Interviewer: What is the target?

Designer: It is a protein from candidate phyla bacteria, described as containing an RNA polymerase sigma-70 region 4 domain. The sequence here may be just one domain of it.

Interviewer: The binder is a 75-residue minibinder, and these are the sequences.

Target: MAKKWSEEDMGFLRNNFLYRSNGELAKHFGVTRKSIETKLRRMGLKRGDKLPRNRVETRKRLSAAQEQRLRKQAIKLLEAGLKSISIGKKKEAKWQLARVIREYPDIVDIASVAREYMQRLKTE

Starting binder: SEADKKAYNIQRKLMRMRANVEKVSLEEFREFARQMRAVLEEARKLPESDYRLALGLFYNLVAAARSVFRRKAAQ

Backbone model:
Amino acid sequence: MAKKWSEEDMGFLRNNFLYRSNGELAKHFGVTRKSIETKLRRMGLKRGDKLPRNRVETRKRLSAAQEQRLRKQAIKLLEAGLKSISIGKKKEAKWQLARVIREYPDIVDIASVAREYMQRLKTE
Amino acid sequence: SEADKKAYNIQRKLMRMRANVEKVSLEEFREFARQMRAVLEEARKLPESDYRLALGLFYNLVAAARSVFRRKAAQ
Repeated sequence: MAKKWSEEDMGFLRNNFLYRSNGELAKHFGVTRKSIETKLRRMGLKRGDKLPRNRVETRKRLSAAQEQRLRKQAIKLLEAGLKSISIGKKKEAKWQLARVIREYPDIVDIASVAREYMQRLKTE
Repeated sequence: SEADKKAYNIQRKLMRMRANVEKVSLEEFREFARQMRAVLEEARKLPESDYRLALGLFYNLVAAARSVFRRKAAQ
């Protein structure tokens, strides 16, 4: 029986496929690795020929305390960037988002949001 | 814009919940989970691209919440 992929499921795949292995994704959804491979292919999601060295699966893990400290810092900076957007201060927003991306690459969910908003600012 | 502020507030809520999940006690987890679901329901009303961002934040929060709950329940 094929899994029915909800919009929520597809959103998770789009936001996480670069940062989690097919095995991890399969475990998350309770499906086989092949099911994940097939679904990613059908969605057009490709990882490229080489994985970045800073992907979670290829790096040493941060301690829980280190991750939490960095996460708080990343969130504060991202919030400032998003606030700058909301009040029309594009220069400040771009600078703050760029800092999130450069300084907190290991806080992947926060960096992903920063990249999306940076792209929106560039395309207007 | 008002739509951008709505999206921002929802995304901010999810980020702050994620930042505080380690502090949630076992007694508080039922209410915390209820709040997570409520924020997701508000996010469903957003434009697709904003909802997609909120959904990514939501799933990372769910994963973290499950990990914290298991750890505290085993103590």

Where does the binder sit?

Designer: Its first and third helices lie against a helical surface of the target. That surface has a hydrophobic patch, including I75, L78, L82, I110 and V113, bordered by polar residues such as E79, D109 and R120. All structures here are computed, and every change in binding is a prediction, not a measurement.

Interviewer: Each variant is compared with the running best, initially the starting binder. With N60->Q, would the binder hold the target more firmly?

Designer: No, it is predicted to hold far less firmly. N60, on the binder's third helix, rests against the target's D109. Glutamine keeps the amide but adds a methylene, and the complex no longer has a reliable pose. The spot may have little room for extra length. N60 stays.

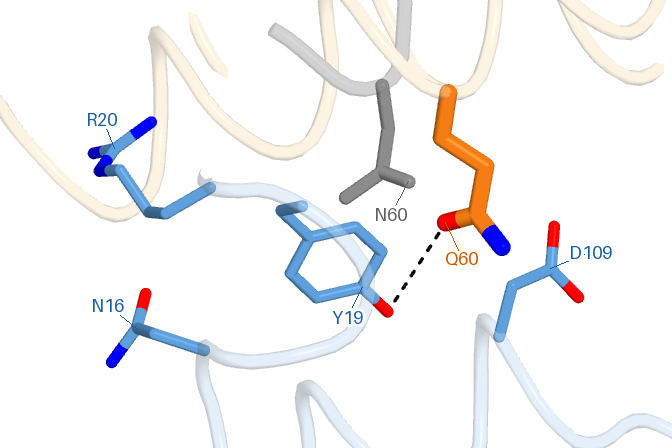
N60->Q near the target's D109, Y19 and R20, with the old side chain gray, the new one orange and target residues blue. Only one of the repeated predictions is pictured each time, with dashes for its possible hydrogen bonds; the discussion ignores those that don't recur across predictions.

Interviewer: How does R16->H measure up against the running best?

Designer: It probably outperforms it, the prediction says. R16, on the binder's first helix, forms a salt bridge with the target's E79. Histidine makes a hydrogen bond to the same glutamate, and the pose shifts. A shorter, less flexible partner may let the helix settle more comfortably. H16 is carried forward.

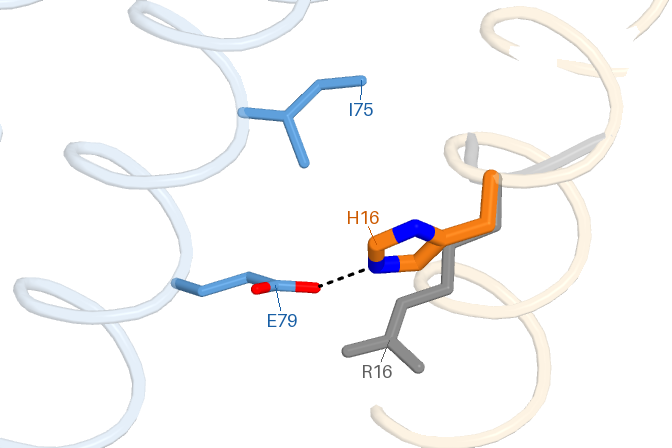
R16->H beside the target's I75 and E79.

Interviewer: Imagine the running best with only H16->A. How would its affinity compare?

Designer: Predicted affinity is far lower. Alanine cannot make histidine's hydrogen bond to the target's E79, and no convincing complex emerges. Since arginine and histidine both engage that glutamate, I infer that this position needs a side chain that can reach it and donate a hydrogen bond. H16 stays.

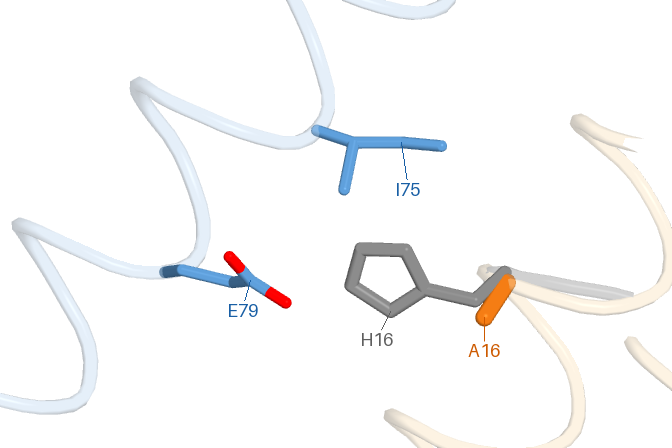
H16->A with the target's I75 and E79.

Interviewer: Does F58->E make this a better binder?

Designer: No, a much worse one in the prediction. F58, on the binder's third helix, has no consistent contact with the target, yet with glutamate the docking becomes uncertain. The contacts don't explain that. Phenylalanine may support the binder's own fold, where a charge would be disruptive. F58 is kept.

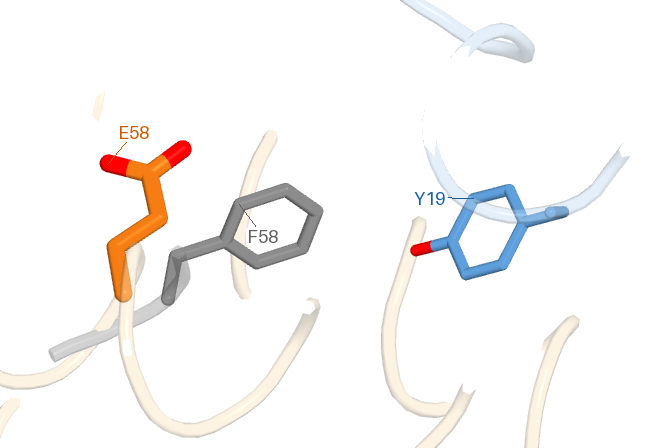
F58->E near the target's Y19.

Interviewer: Had the binder carried N60->Y, would its grip be firmer?

Designer: No, the computed grip is far weaker. A large aromatic ring replaces the small amide beside the target's D109, and the binder finds no dependable placement. Glutamine and tyrosine differ chemically but are both bigger than asparagine, which suggests that size is the difficulty. N60 remains.

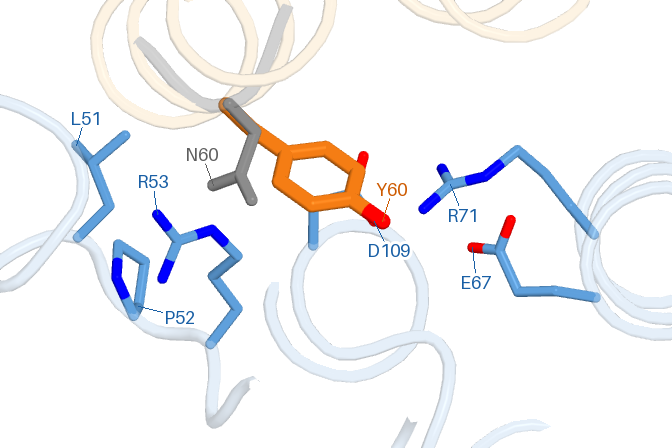
N60->Y among the target's R53, E67, R71 and D109.

Interviewer: Assess L26->E against the running best.

Designer: It is expected to underperform by a wide margin. L26 is on the binder's second helix and has no lasting contact with the target, so the interface doesn't explain why the glutamate variant lacks a trustworthy pose. Perhaps leucine helps hold the binder's helices together. L26 is retained.

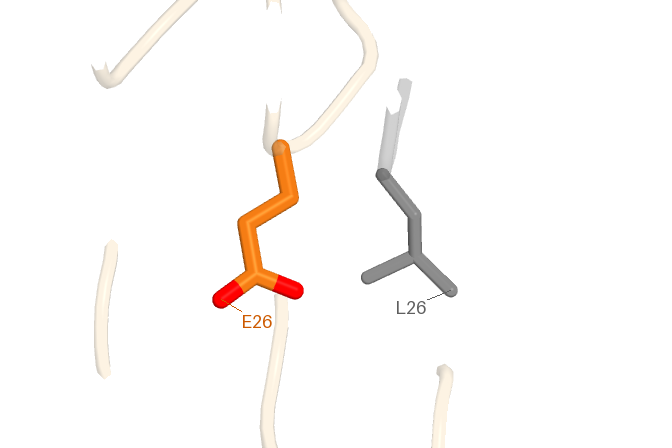
L26->E, with no target residue close enough to be drawn.

Interviewer: Suppose the only difference is A19->S. What happens to affinity?

Designer: It is predicted to fall sharply. The binder's A19, on the first helix, hydrogen bonds through its backbone to the target's Q68. Serine keeps that bond, but the pose shifts and the binder's R12 loses its contact with the target's E79. The added hydroxyl may nudge the helix out of position, with effects two turns away. A19 stays.

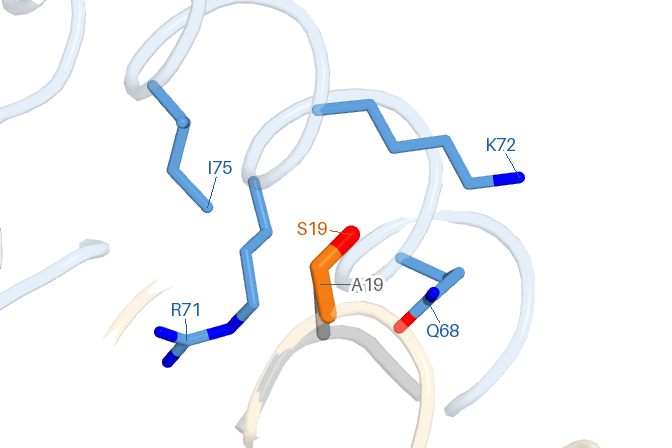
A19->S beside the target's Q68, R71, K72 and I75.

Interviewer: Is the binder any better with D50->S?

Designer: No, it is predicted to be far worse. D50, near the start of the binder's third helix, forms a salt bridge with the target's R120. Serine is shorter and uncharged, and with it the arrangement of the two proteins is unresolved. That charge pair probably anchors this end of the helix, so D50 is kept.

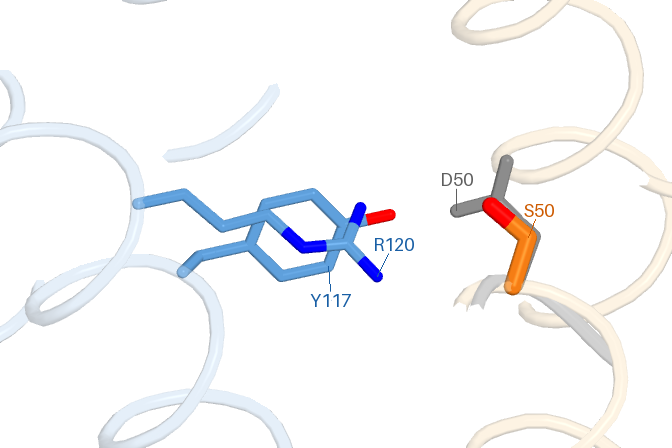
D50->S with the target's Y117 and R120.

Interviewer: Would M15->H give a firmer hold?

Designer: No, the modelled hold is much looser. M15 reaches from the binder's first helix into the hydrophobic patch, against the target's I75, L78 and I110. With histidine there is no credible docked structure. A flexible, nonpolar chain can mould itself to those residues, whereas a rigid polar ring probably fits badly and lacks hydrogen-bond partners. M15 remains.

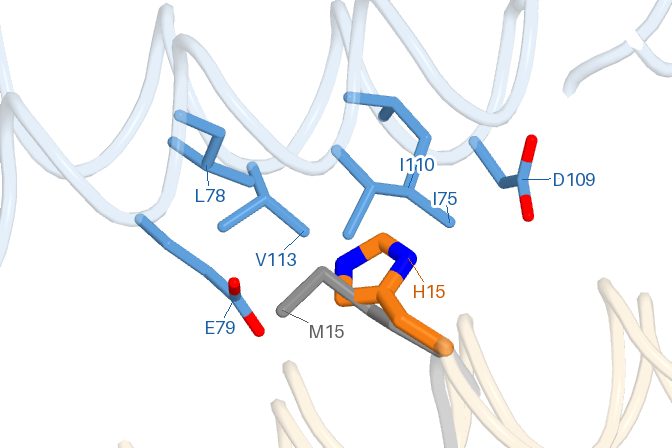
M15->H near the target's I75, L78, I110 and V113.

Interviewer: How do you rate R18->H against the running best?

Designer: It probably underperforms badly, going by the prediction. In the running best, R18 on the binder's first helix forms a salt bridge with the target's E67 and lies along its R71, despite their like charges. Histidine leaves the binding mode unclear. It may lack the reach and charge this spot uses, so easing an apparent repulsion need not help. R18 stays.

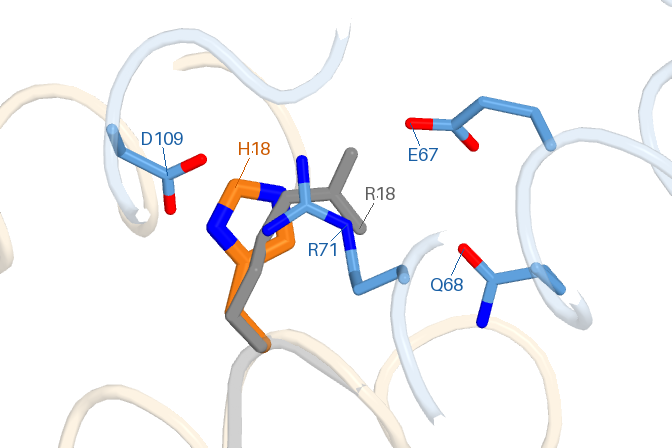
R18->H with the target's E67, Q68, R71 and D109.

Interviewer: Picture a version differing only by L53->I. Where does its affinity stand?

Designer: Its predicted affinity is higher. The binder's L53, on the third helix, nestles against the target's V113, E116 and Y117. Isoleucine touches the same residues, with a shift in pose, so the contacts alone don't explain the gain. It is the same size but branches closer to the backbone, which may fit this surface better. I53 joins H16 in the running best.

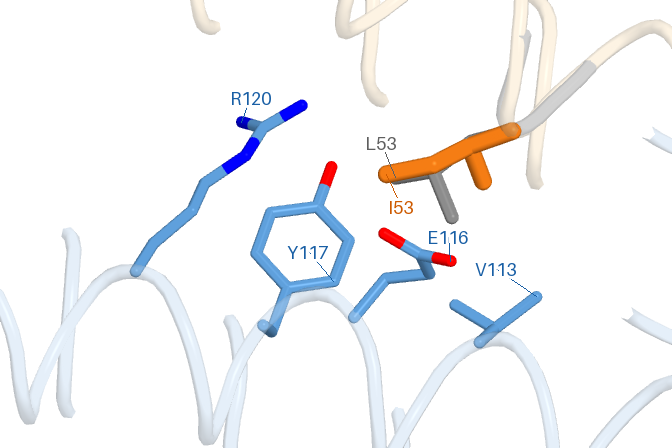
L53->I against the target's V113, E116, Y117 and R120.

Interviewer: Does R18->P improve the binder?

Designer: No, the prediction makes it worse, though the drop is smaller than with histidine. Proline loses arginine's contacts with the target's E67 and R71. The pose shifts, and the binder's A19 loses its backbone hydrogen bond to the target's Q68. Earlier in the helix, the binder's D4 gains contact with the target's I85 and S86, and Y8 with K83, but apparently not enough to compensate.

Both replacements point to the value of arginine's long side chain, and proline may also distort the helix. Why it costs less than histidine is unclear. R18 is retained.

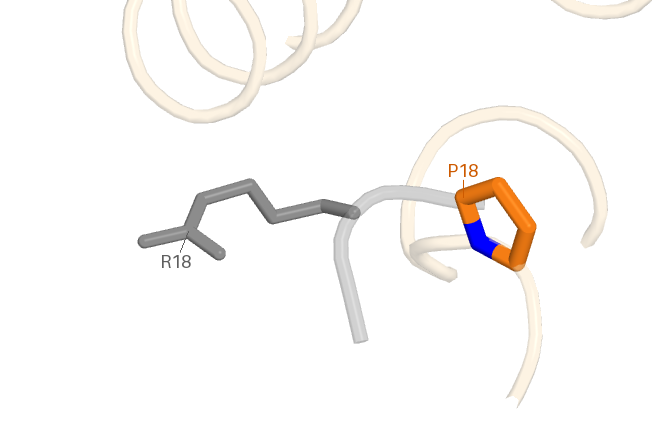
R18->P, with no target residue near enough to appear.

Interviewer: With I53->Y, would the binder cling more tightly?

Designer: No, far less tightly, as computed. Isoleucine fits against the target's V113, E116 and Y117, while the tyrosine variant has no well-supported pose. Leucine and isoleucine are both accommodated, so the long, rigid ring is probably too bulky here. I53 stays.

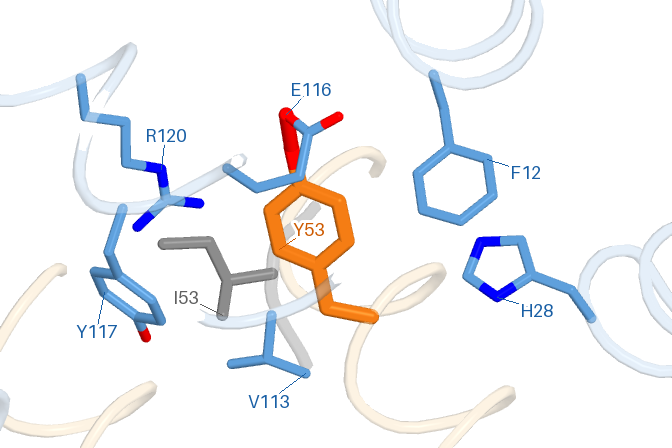
I53->Y near the target's V113, E116, Y117 and R120.

Interviewer: Weigh Q11->L against the running best.

Designer: It is expected to outperform it. Q11, on the binder's first helix, touches the target's Y117 and hydrogen bonds to it. Leucine gives up that bond but keeps the contact and also reaches the target's L82, plausibly extending the hydrophobic interface.

The pose shifts too. The binder's S1 gains a backbone-to-backbone hydrogen bond with the target's S86, and its D4 settles against I85 and S86, while its R18 loses the salt bridge with the target's E67. That bridge is therefore unlikely to be arginine's whole contribution. L11 is carried forward.

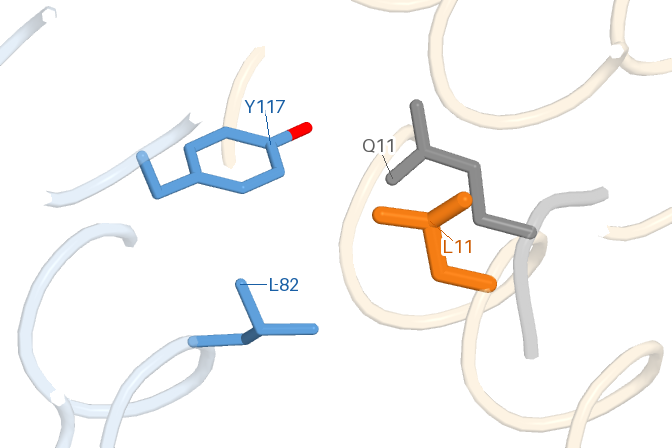
Q11->L beside the target's L82 and Y117.

Interviewer: Imagine changing only the binder's lysine 72, K72->L. How would affinity compare?

Designer: Predicted affinity is roughly unchanged. This position is toward the end of the binder's third helix, and neither lysine nor leucine makes sustained contact with the target. A hydrophobic side chain probably gains little with nothing to rest against. The running best keeps lysine.

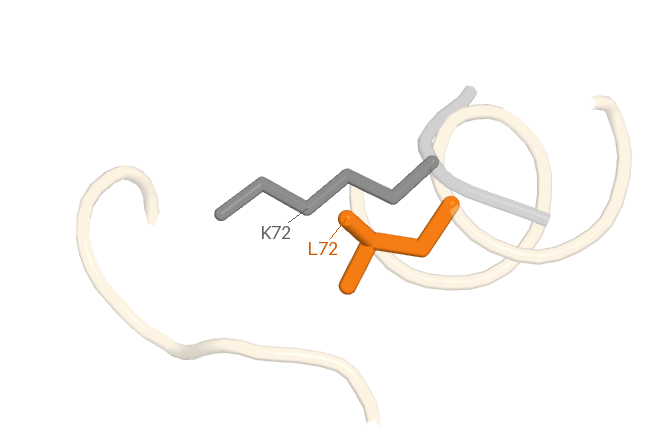
The binder's K72->L, with no target residue within drawing range.

Interviewer: Does L55->K make for a better binder?

Designer: No, it is predicted to be about the same. L55 is on the binder's third helix, and neither it nor the lysine touches the target consistently. Unlike positions 26 and 58, this one accepts a charged replacement, perhaps because it is more exposed to solvent. L55 stays.

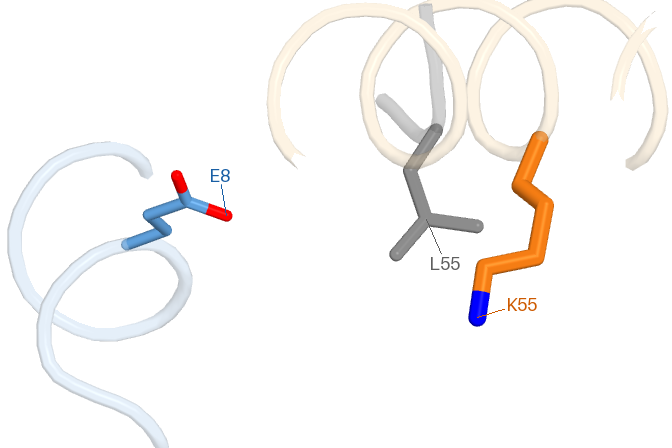
L55->K near the target's E8.

Interviewer: Which design comes out best overall?

Designer: The one with Q11->L + R16->H + L53->I, which is predicted to bind far better than the starting binder and has a confidently modelled interface.

Its sequence is: SEADKKAYNILRKLMHMRANVEKVSLEEFREFARQMRAVLEEARKLPESDYRIALGLFYNLVAAARSVFRRKAAQ

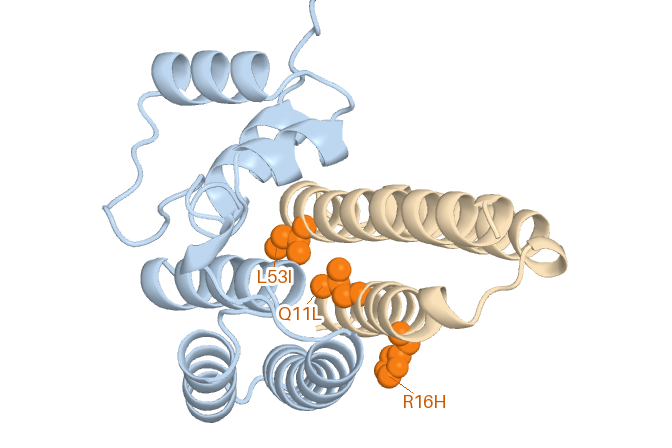
The whole final complex, with the target pale blue, the binder pale orange and the side chains that differ from the start as orange spheres.

Interviewer: So what does this target want from a binder?

Designer: The predictions favor moderately sized nonpolar side chains on its hydrophobic patch. That means the binder's L11 against the target's L82 and Y117, M15 against I75, L78 and I110, and I53 against V113, E116 and Y117.

Around that center they favor specific polar partners: the binder's H16 hydrogen bonding to the target's E79, D50 pairing with R120, and the long R18 lying along R71. Small side chains appear to suit the binder's A19, by the target's Q68, and N60, by D109.

They disfavor extra bulk at binder positions 19, 53 and 60, a polar ring at 15, and histidine or proline at 18, as well as removing the hydrogen-bond donor at 16 or the acid at 50. They also argue against glutamate in place of the binder's L26 or F58, which may matter through the fold even without steady contact with the target.